# Shaping a nanobody against 5-formyltetrahydrofolate cyclo-ligase

A tryptophan on a helix is the most distinctive residue of this site on a betaproteobacterial 5-formyltetrahydrofolate cyclo-ligase. The site also takes in several arginines, an aspartate and a proline in loops, and a strand bearing a phenylalanine. All structures and binding effects here are computed estimates that only experiments could confirm.

Target sequence: MSGDVPDKVSLRRQLRRARAALTPTRRRQAVAAFTRNVLRSGLLLRYRRIGFYASMPNELDLWPLIRTAQARGRQCFLPVVPKGCGKRMRFREWRPGGRFQANRYGIAEVVARKAYAARTMDLLFVPLLGFDVAGNRLGMGGGYYDATLAFLRMRRAWRKPVLIGAAYECQRLPAVPVESWDYPLDWVLTDSAIYRCRPNRRVMS

Starting nanobody: EVQLVESGGGLVQAGGSLRLSCVASGIIDIDERMAWYRQPPGNERDWVATIIGDGPLYADSVKGRFTVSRDNAKNTLYLQMNSLEPEDTATYYCWDNSNQIWGQGTLVTVSS

Modelled complex:
């Protein structure tokens, strides 16, 4: 048997199909279970400035969690894609009643004057198509989070934000193909489990 | 169990207009996001328009031609499509974020 590494394009296709196969009832149940798992983890109680993402229809829906975090006094932020060819995103605070505009991908962005760098977040939810229990993630292929999180590779372990993957359990892989420039997640939370992927990493004090 | 039913699709000449409706059969959270997507033949589903609260958002390809609106009393999401082009040919789907559901779609064909 050749030692072929799985093609990332093929894995992305497989994972998109696995997500698409979830029924609406299963998706609603999974969103509720995921939200309970985040609450049980204590992560929202420990951290004040939390970066989320605006879920696309097939992604695990973060909006119930975002509303819960905001109701509990957390500052909730959503990404803004840079104009032009750059990929480093910034974050704008969302509050109930806030206005939105669409970016070029059809994703809602908060209308606000101030935008913040990712390093100012305490906790950051990172979108993914696939993950493994070591915290490696397979993204959508656009490179926005890779570019936005690149600063973490310059400093070890002791820096914010704490990175969390949010996923359906069906997005779990035995192993994600990794590159030397990839930066792993600290946690992955699913409808079924709480994975603490990097227990030895010191969280910002 | 909530279902979404799209209607109003059909064959129309370029430059024409259609109004799509998406009727929900159950409880919808009116403060949640609802959206229109379209799937051209042989292609992926593309975002068209979103309504969050009162604020509509549009894809660049449809701005100025399409209008999304919602009638909360009728549990209905609308898409008014004007100045239709052959490139608008697609199956149009309604999405309700609160219930995590798609409608079954309505076909729009724009002939040149």
């Amino acid at each position: 048997m050749s030692g072929d590494v799985p093609d990332k394009v093929s894995l992305r296709r497989q994972l998109r199909r696995a997500r698409a196969a979830l029924t609406p009832t299963r998706r609603r149940q999974a969103v509720a279970a995921f939200t309970r798992n985040v609450l049980r983890s204590g992560l929202l109680l420990r951290y004040r400035r939390i970066g989320f993402y605006a879920s696309m229809p097939n992604e695990l829906d973060l909006w119930p969690l975002i509303r819960t975090a905001q109701a509990r006094g957390r500052q909730c932020f959503l990404p803004v894609v840079p104009k032009g060819c750059g990929k480093r995103m910034r974050f704008r605070e969302w509050r109930p009643g806030g206005r939105f505009q669409a970016n070029r991908y059809g994703i809602a962005e908060v209308v606000a004057r101030k935008a913040y760098a990712a390093r100012t977040m305490d906790l950051l939810f990172v979108p993914l198509l696939g993950f493994d229990v070591a915290g490696n993630r397979l993204g959508m292929g656009g490179g926005y989070y890779d570019a936005t999180l690149a600063f973490l590779r310059m400093r070890r372990a002791w820096r914010k934000p704490v990175l969390i993957g949010a996923a359906y359990e069906c997005q779990r892989l035995p192993a994600v193909p990794v590159e030397s420039w990839d930066y792993p997640l600290d946690w992955v939370l699913t409808d079924s489990a709480i994975y603490r992927c990097r227990p030895n990493r010191r969280v910002m004090s | 169990e909530v279902q979404l039913v799209e209607s109003g699709g059909g064959l129309v000449q370029a430059g024409g207009s259609l109004r799509l409706s998406c009727v929900a059969s159950g409880i919808i959270d009116i403060d949640e996001r609802m959206a229109w997507y379209r799937q051209p033949p042989g292609n992926e589903r593309d975002w068209v328009a979103t309504i969050i609260g009162d604020g509509p958002l549009y894809a660049d390809s449809v701005k100025g031609r399409f209008t999304v609106s919602r009638d909360n009393a009728k549990n209905t999401l609308y898409l008014q499509m004007n100045s239709l082009e052959p490139e608008d040919t697609a199956t149009y789907y309604c999405w309700d974020n609160s219930n995590q559901i798609w409608g079954q779609g309505t076909l729009v064909t724009v002939s040149s």

Numbering is sequential along each chain, with no antibody scheme applied. The starting nanobody could not be placed reliably on the target. Each mutant was built on the running best and compared with it.

## L57K and Q100Y

Once L57K in CDR2 and Q100Y in CDR3 were introduced, the predicted interaction weakened. Neither parent nor mutant settled into a trustworthy pose, so there were no contacts to explain the drop. The starting design stayed.

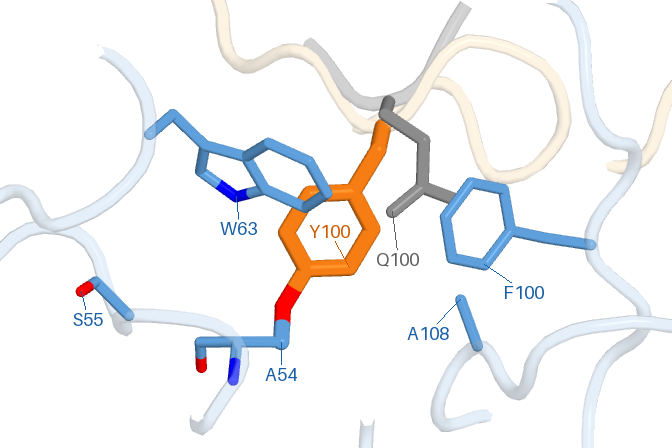
Q100Y near target S55, W63 and F100, with the old binder overlaid on the new pose (old side chain gray, new orange, target blue). Each close-up shows one of several predicted models, with close polar atoms joined by dashes; some don't hold up in repeat predictions, and the text doesn't count them.

## R33Y

The predicted outcome of R33Y, in CDR1, was better engagement of the target. The arginine had no reliable placement, whereas the tyrosine lay against target W63. An aromatic ring is a natural partner for an indole, and shedding a positive charge may also have helped near an arginine-rich surface. This became the running best.

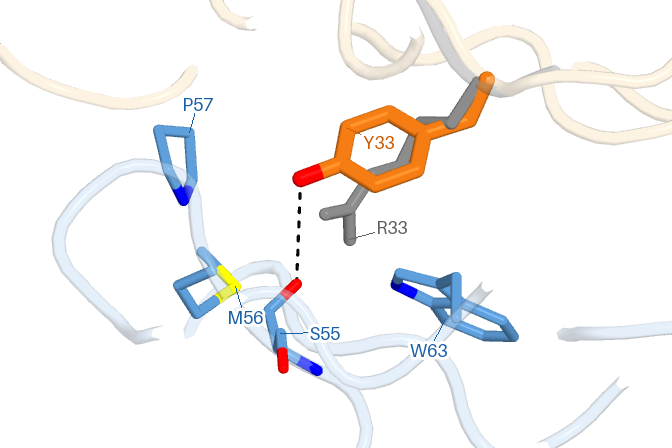
R33Y with target S55, M56, P57 and W63.

## E32F

By the model's reckoning, the E32F mutant was a far stronger binder than the running best. This CDR1 glutamate had sat close to target D61, one carboxylate facing another. The phenylalanine made no consistent contact at this stage, so relief of that repulsion is the simplest inference. The swap was kept.

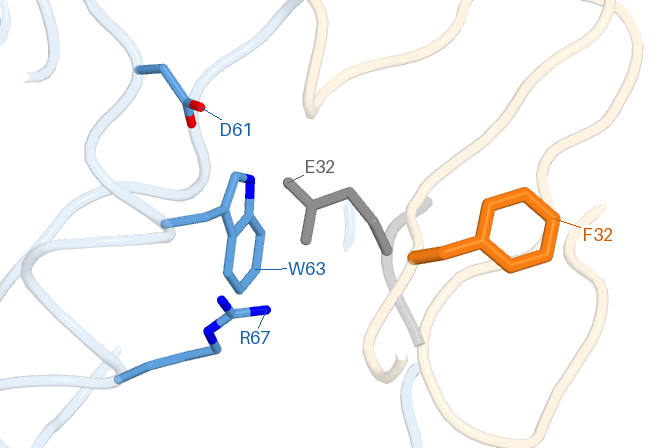
E32F with target D61, W63 and R67.

## N97T

N97T, in CDR3, greatly weakened predicted binding. The asparagine had hydrogen-bonded to target D61, while the threonine only grazed D61 and W63. Threonine can donate a hydrogen bond too, but its shorter, branched side chain probably could not present the donor where the carboxylate needed it. N97 stayed.

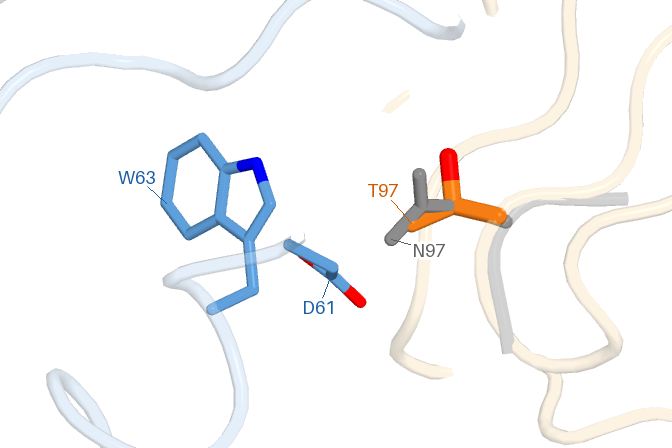
N97T with target D61 and W63.

## D31Q

Relative to the running best, D31Q seemed to leave predicted complex formation about the same. The CDR1 aspartate had only brushed target R67, and the glutamine found no lasting partner. Opposite charges so loosely associated apparently contributed little, and the swap was not carried forward.

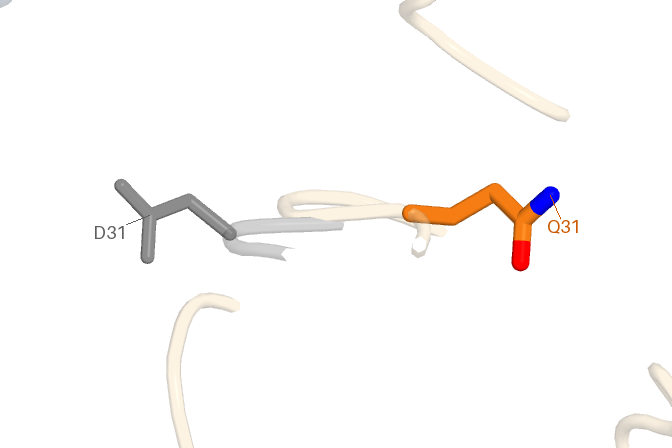
D31Q, with the old binder overlaid on the new pose and no target residue near enough to draw.

## L57W

Once L57W was introduced, the modelled interaction weakened sharply. The CDR2 leucine had nestled against target F100, Q101, A102 and A108; the tryptophan kept only Q101 and A102. Elsewhere, binder W102 gained a hydrogen bond to target N58, and binder Q100 left target R28. The indole was probably a poor fit for a patch that suited leucine, and L57 remained.

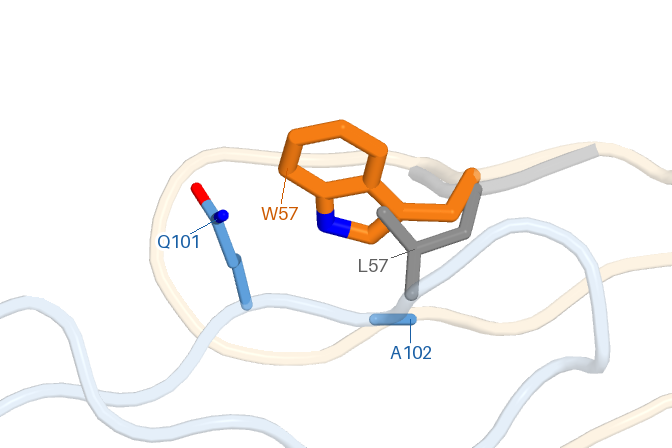
L57W with target Q101 and A102, the old binder overlaid on the new pose.

## I52L and L57Y

The computed outcome of the CDR2 pair I52L and L57Y was a large loss of engagement. Residue 52 kept target F100 but traded W63 for A108. Y57 touched target Q101 and A102 and hydrogen-bonded to the F100 backbone, but gave up leucine's packing against F100 and A108.

The disturbance spread. Binder Y33 left target W63 and binder N97 lost its bond to target D61, and new contacts such as binder W47 with target Y105 evidently did not compensate. Neither swap could be blamed alone, and neither was kept.

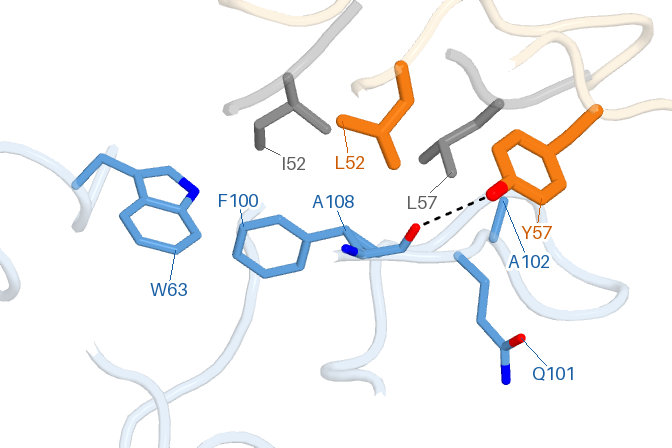
I52L and L57Y with target W63, F100, Q101, A102 and A108.

## I28T and D54N

By the model's reckoning, the mutant with I28T in CDR1 and D54N in CDR2 bound more strongly than the running best. Neither position touched the target consistently before or after, so the contacts did not explain the gain. Both swaps went forward together.

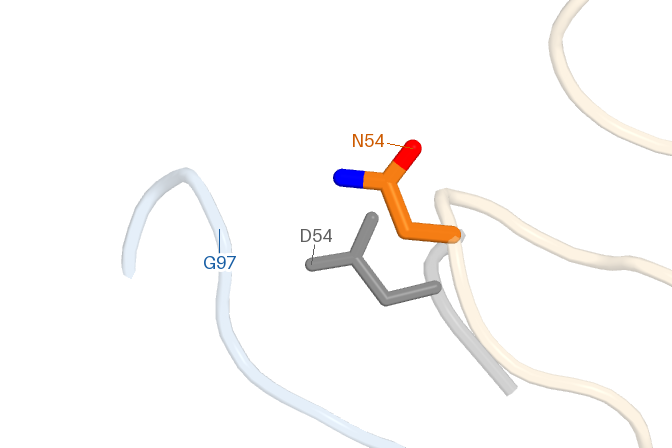
D54N with target G97.

## F32E, Y33F, W95M and N97E

Together, F32E, Y33F, W95M and N97E greatly weakened predicted binding, and the mutant had no dependable pose. In the running best, binder F32 now rested against target W63, R67 and W94, alongside Y33 on W63. In CDR3, W95 covered target P57 and N97 bonded to target D61. Placing two glutamates near that aspartate plausibly hurt, though the four effects could not be separated. All were discarded.

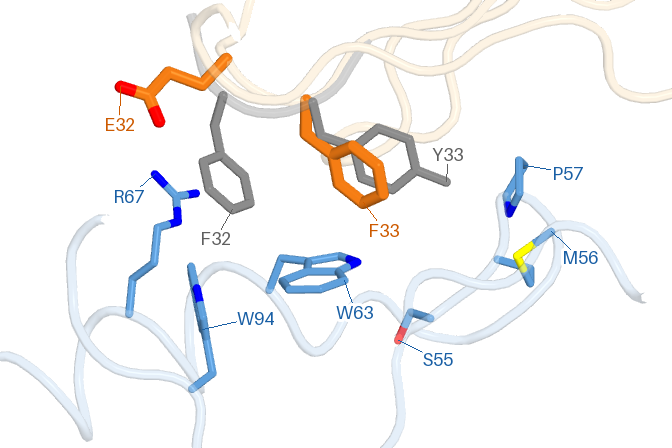
F32E and Y33F laid onto the earlier pose, with target P57, W63, R67 and W94.

## F32Y

Relative to the running best, F32Y appeared to disfavor complex formation in the model. The tyrosine kept target W63 and R67 but exchanged W94 for P64. Binder Y33 gained a hydrogen bond to the backbone of target S55, while binder L57 lost target A108. The added hydroxyl may have nudged the ring out of its best seat. F32 was retained.

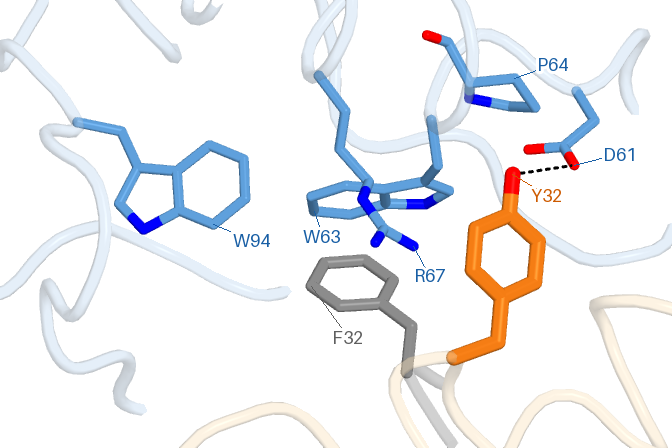
F32Y with target D61, W63, P64, R67 and W94.

## F32M, Y33L, N97D and I101L

Once F32M, Y33L, N97D and I101L were introduced, the predicted interaction became much weaker. L33 still met target W63 and L101 still met target P24, but M32 held none of phenylalanine's contacts, and binder L57 slipped off target A102. D97 replaced the hydrogen bond to target D61 with a like charge beside it. That repulsion and the missing ring at 32 were the likeliest costs, and the mutant was dropped.

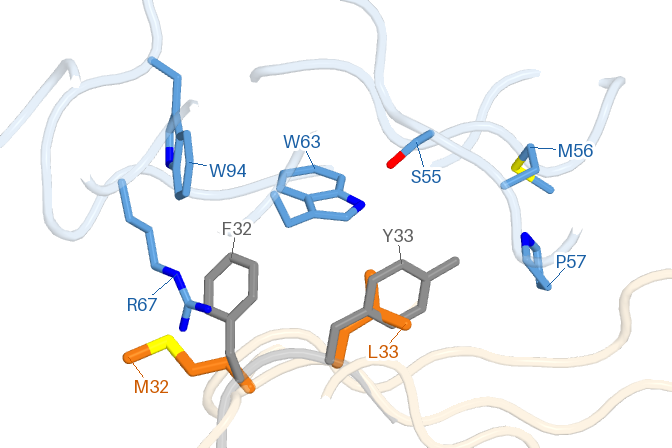
F32M and Y33L with target P57, W63, R67 and W94.

## G53A, G55S, P56L and S98G

The predicted outcome of G53A, G55S and P56L in CDR2, with S98G in CDR3, was improved engagement. Where G55 had made no stable contact, the serine lay against target F100 and hydrogen-bonded to its backbone. Positions 53 and 56 remained uninvolved, and G98 gave up only a glancing touch on target R28. The new hold on the strand was an attractive explanation, but it was never tested alone. All four swaps entered the running best.

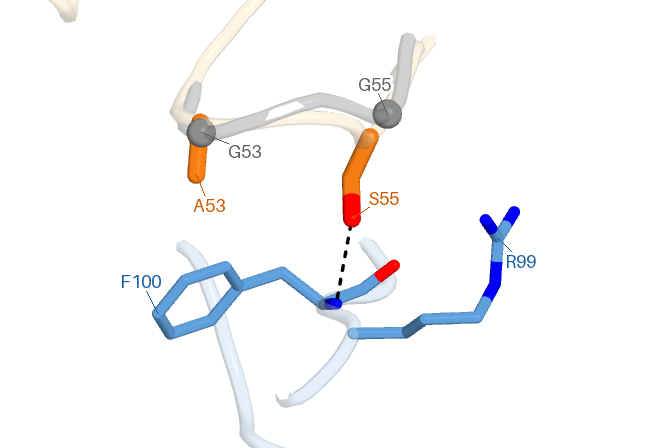
G55S and G53A with target R99 and F100.

## F32D, L57M, N97V and Q100L

By the model's reckoning, the mutant carrying F32D, L57M, N97V and Q100L was a far weaker binder, and it could not be positioned with any certainty. It put an acid back at 32, removed the donor for target D61, and altered both the leucine on the target strand and the glutamine lying against target R27 and R28. Any of these could have contributed, and none was kept.

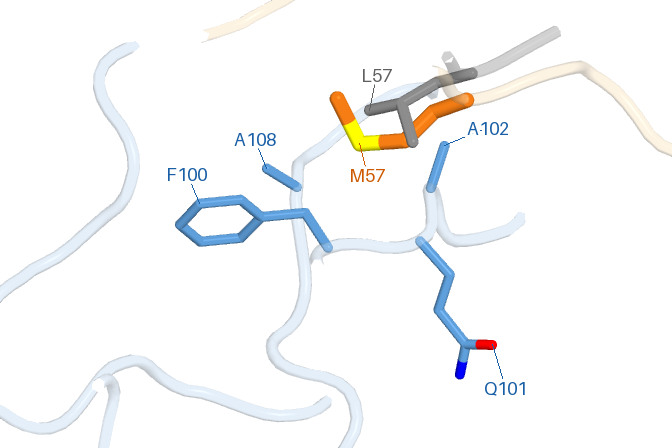
L57M with target F100, Q101, A102 and A108.

## F32Y, L57S, Y58E and N97L

The combination of F32Y, L57S, Y58E and N97L severely weakened computed binding. The pose shifted, and Y32 merely skimmed target R67. S57 kept only target A102 from leucine's patch and bonded to the N103 backbone, while 58 still had no regular partner. L97 leaned on target W63 instead of bonding to D61.

Binder Y33 and I52 both left W63, for the backbone of target G106 and for target A108, respectively. The new contacts seemed poor substitutes for the old, and the running best stood.

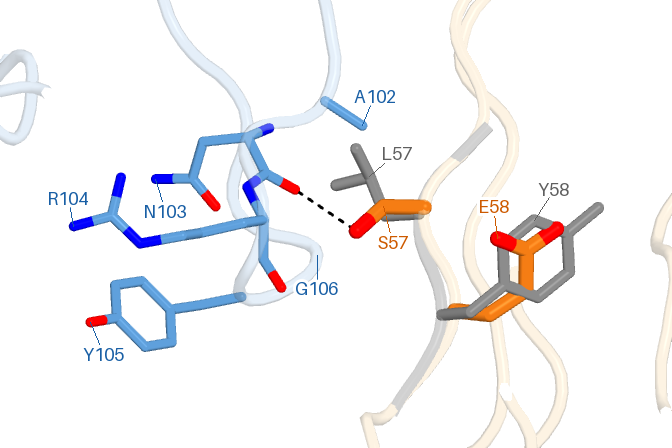
L57S and Y58E with target A102, N103, R104, Y105 and G106, the old binder overlaid on the new pose.

## L57W with the remodelled CDR2

Relative to the running best, which now included binder S55, L57W was predicted to disfavor complex formation strongly. This time the tryptophan touched the same target residues as leucine: F100, Q101, A102 and A108. The contacts therefore did not explain the loss, although a poor fit of the bulky ring would account for both tryptophan results. Leucine stayed.

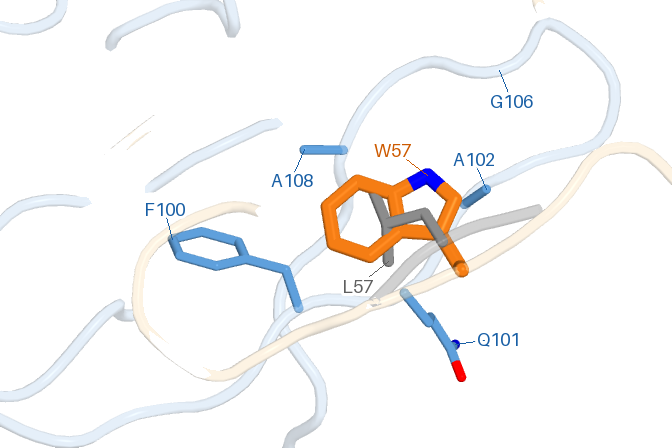
L57W with target F100, Q101, A102, G106 and A108.

## F32Y and Y33R

Once F32Y and Y33R were introduced, the modelled interaction weakened greatly. Y32 touched target P64 and R67 and hydrogen-bonded to R67, R33 bonded to the backbone of target S55, and binder D29 gained a salt bridge with R67. Yet neither 32 nor 33 now covered target W63. Together with the earlier gain from R33Y, this suggested that burying the indole mattered more than adding polar bonds. Neither swap was adopted.

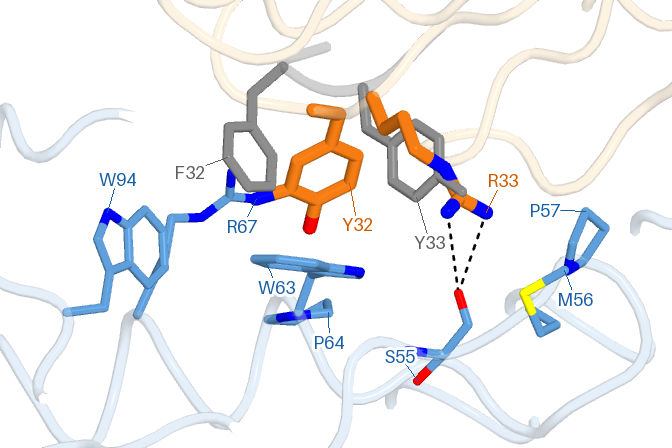
F32Y and Y33R with target S55, W63, P64, R67 and W94.

## S55W

The predicted outcome of S55W, in CDR2, was a loss of engagement. The tryptophan lay against target R99 and F100, but the hydrogen bond moved from the backbone of F100 to that of G98. The small serine probably sat more comfortably against the strand, and it was retained.

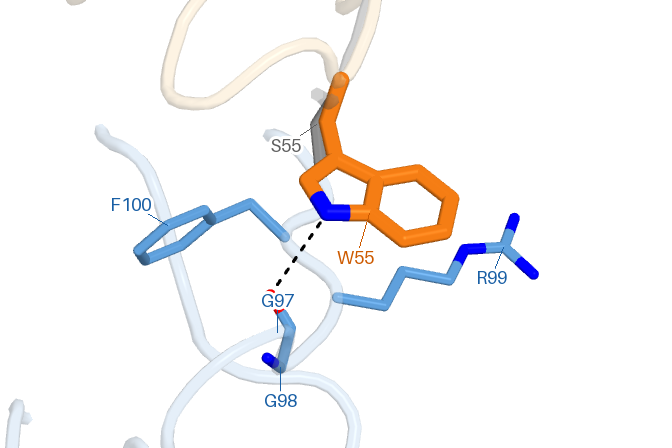
S55W with target G97, G98, R99 and F100.

## F32L, Y33V, I52D and L57G

By the model's reckoning, the mutant with F32L, Y33V, I52D and L57G bound far more weakly, and it yielded no credible pose. It removed both rings from target W63, put a charge where I52 had bridged target W63 and F100, and stripped the side chain from 57. So much lost hydrophobic surface plausibly explained the result, and the mutant was set aside.

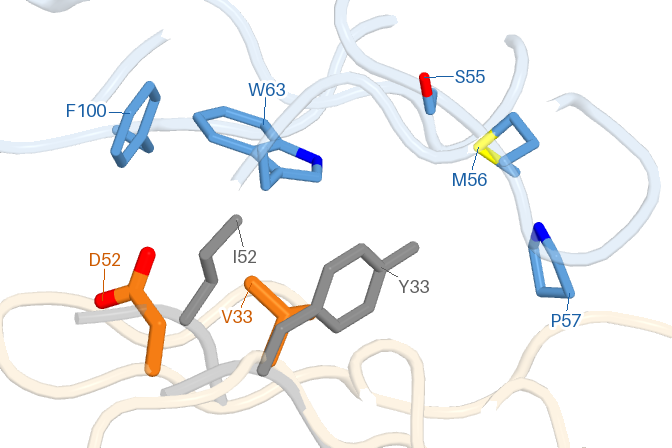
Y33V and I52D laid onto the earlier pose, with target P57, W63 and F100.

## What this target wants

The best design overall carried I28T, E32F, R33Y, G53A, D54N, G55S, P56L and S98G. It was predicted to bind far better than the start, with a confidently modelled interface.

Final nanobody: EVQLVESGGGLVQAGGSLRLSCVASGITDIDFYMAWYRQPPGNERDWVATIIANSLLYADSVKGRFTVSRDNAKNTLYLQMNSLEPEDTATYYCWDNGNQIWGQGTLVTVSS

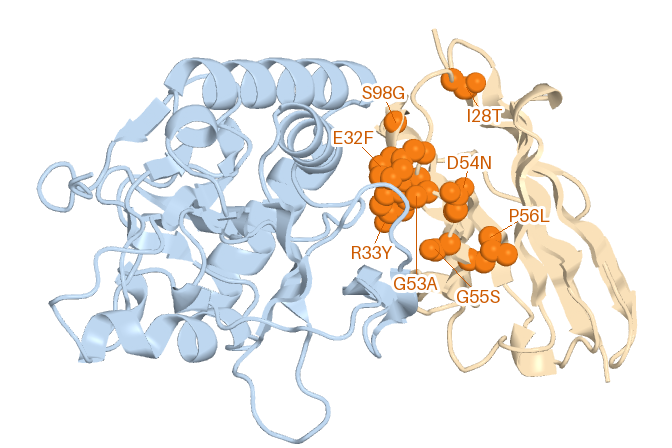
The final complex, with the target pale blue, the binder pale orange and the changed side chains as orange spheres.

The predictions favor hydrophobic cover for target W63, supplied by binder F32, Y33 and I52. Both 32 and 33 did best as aromatics, with phenylalanine preferred over tyrosine at 32. Along the target strand around F100, they favor leucine at binder 57 and a small serine at 55 that can bond to the backbone. Opposite target D61, they favor the neutral amide of binder N97.

Binder Y37, W95 and W102 surrounded target P57, and binder W47 met target A102 and G106. Binder Q100 and I101 lay along the target helix carrying P24, R27 and R28. None of these positions was tested alone, so their preferences are less certain.

The predictions argue against acids near target D61, tryptophan at binder 55 or 57, and giving up the packing around target W63 in exchange for extra hydrogen bonds or a salt bridge.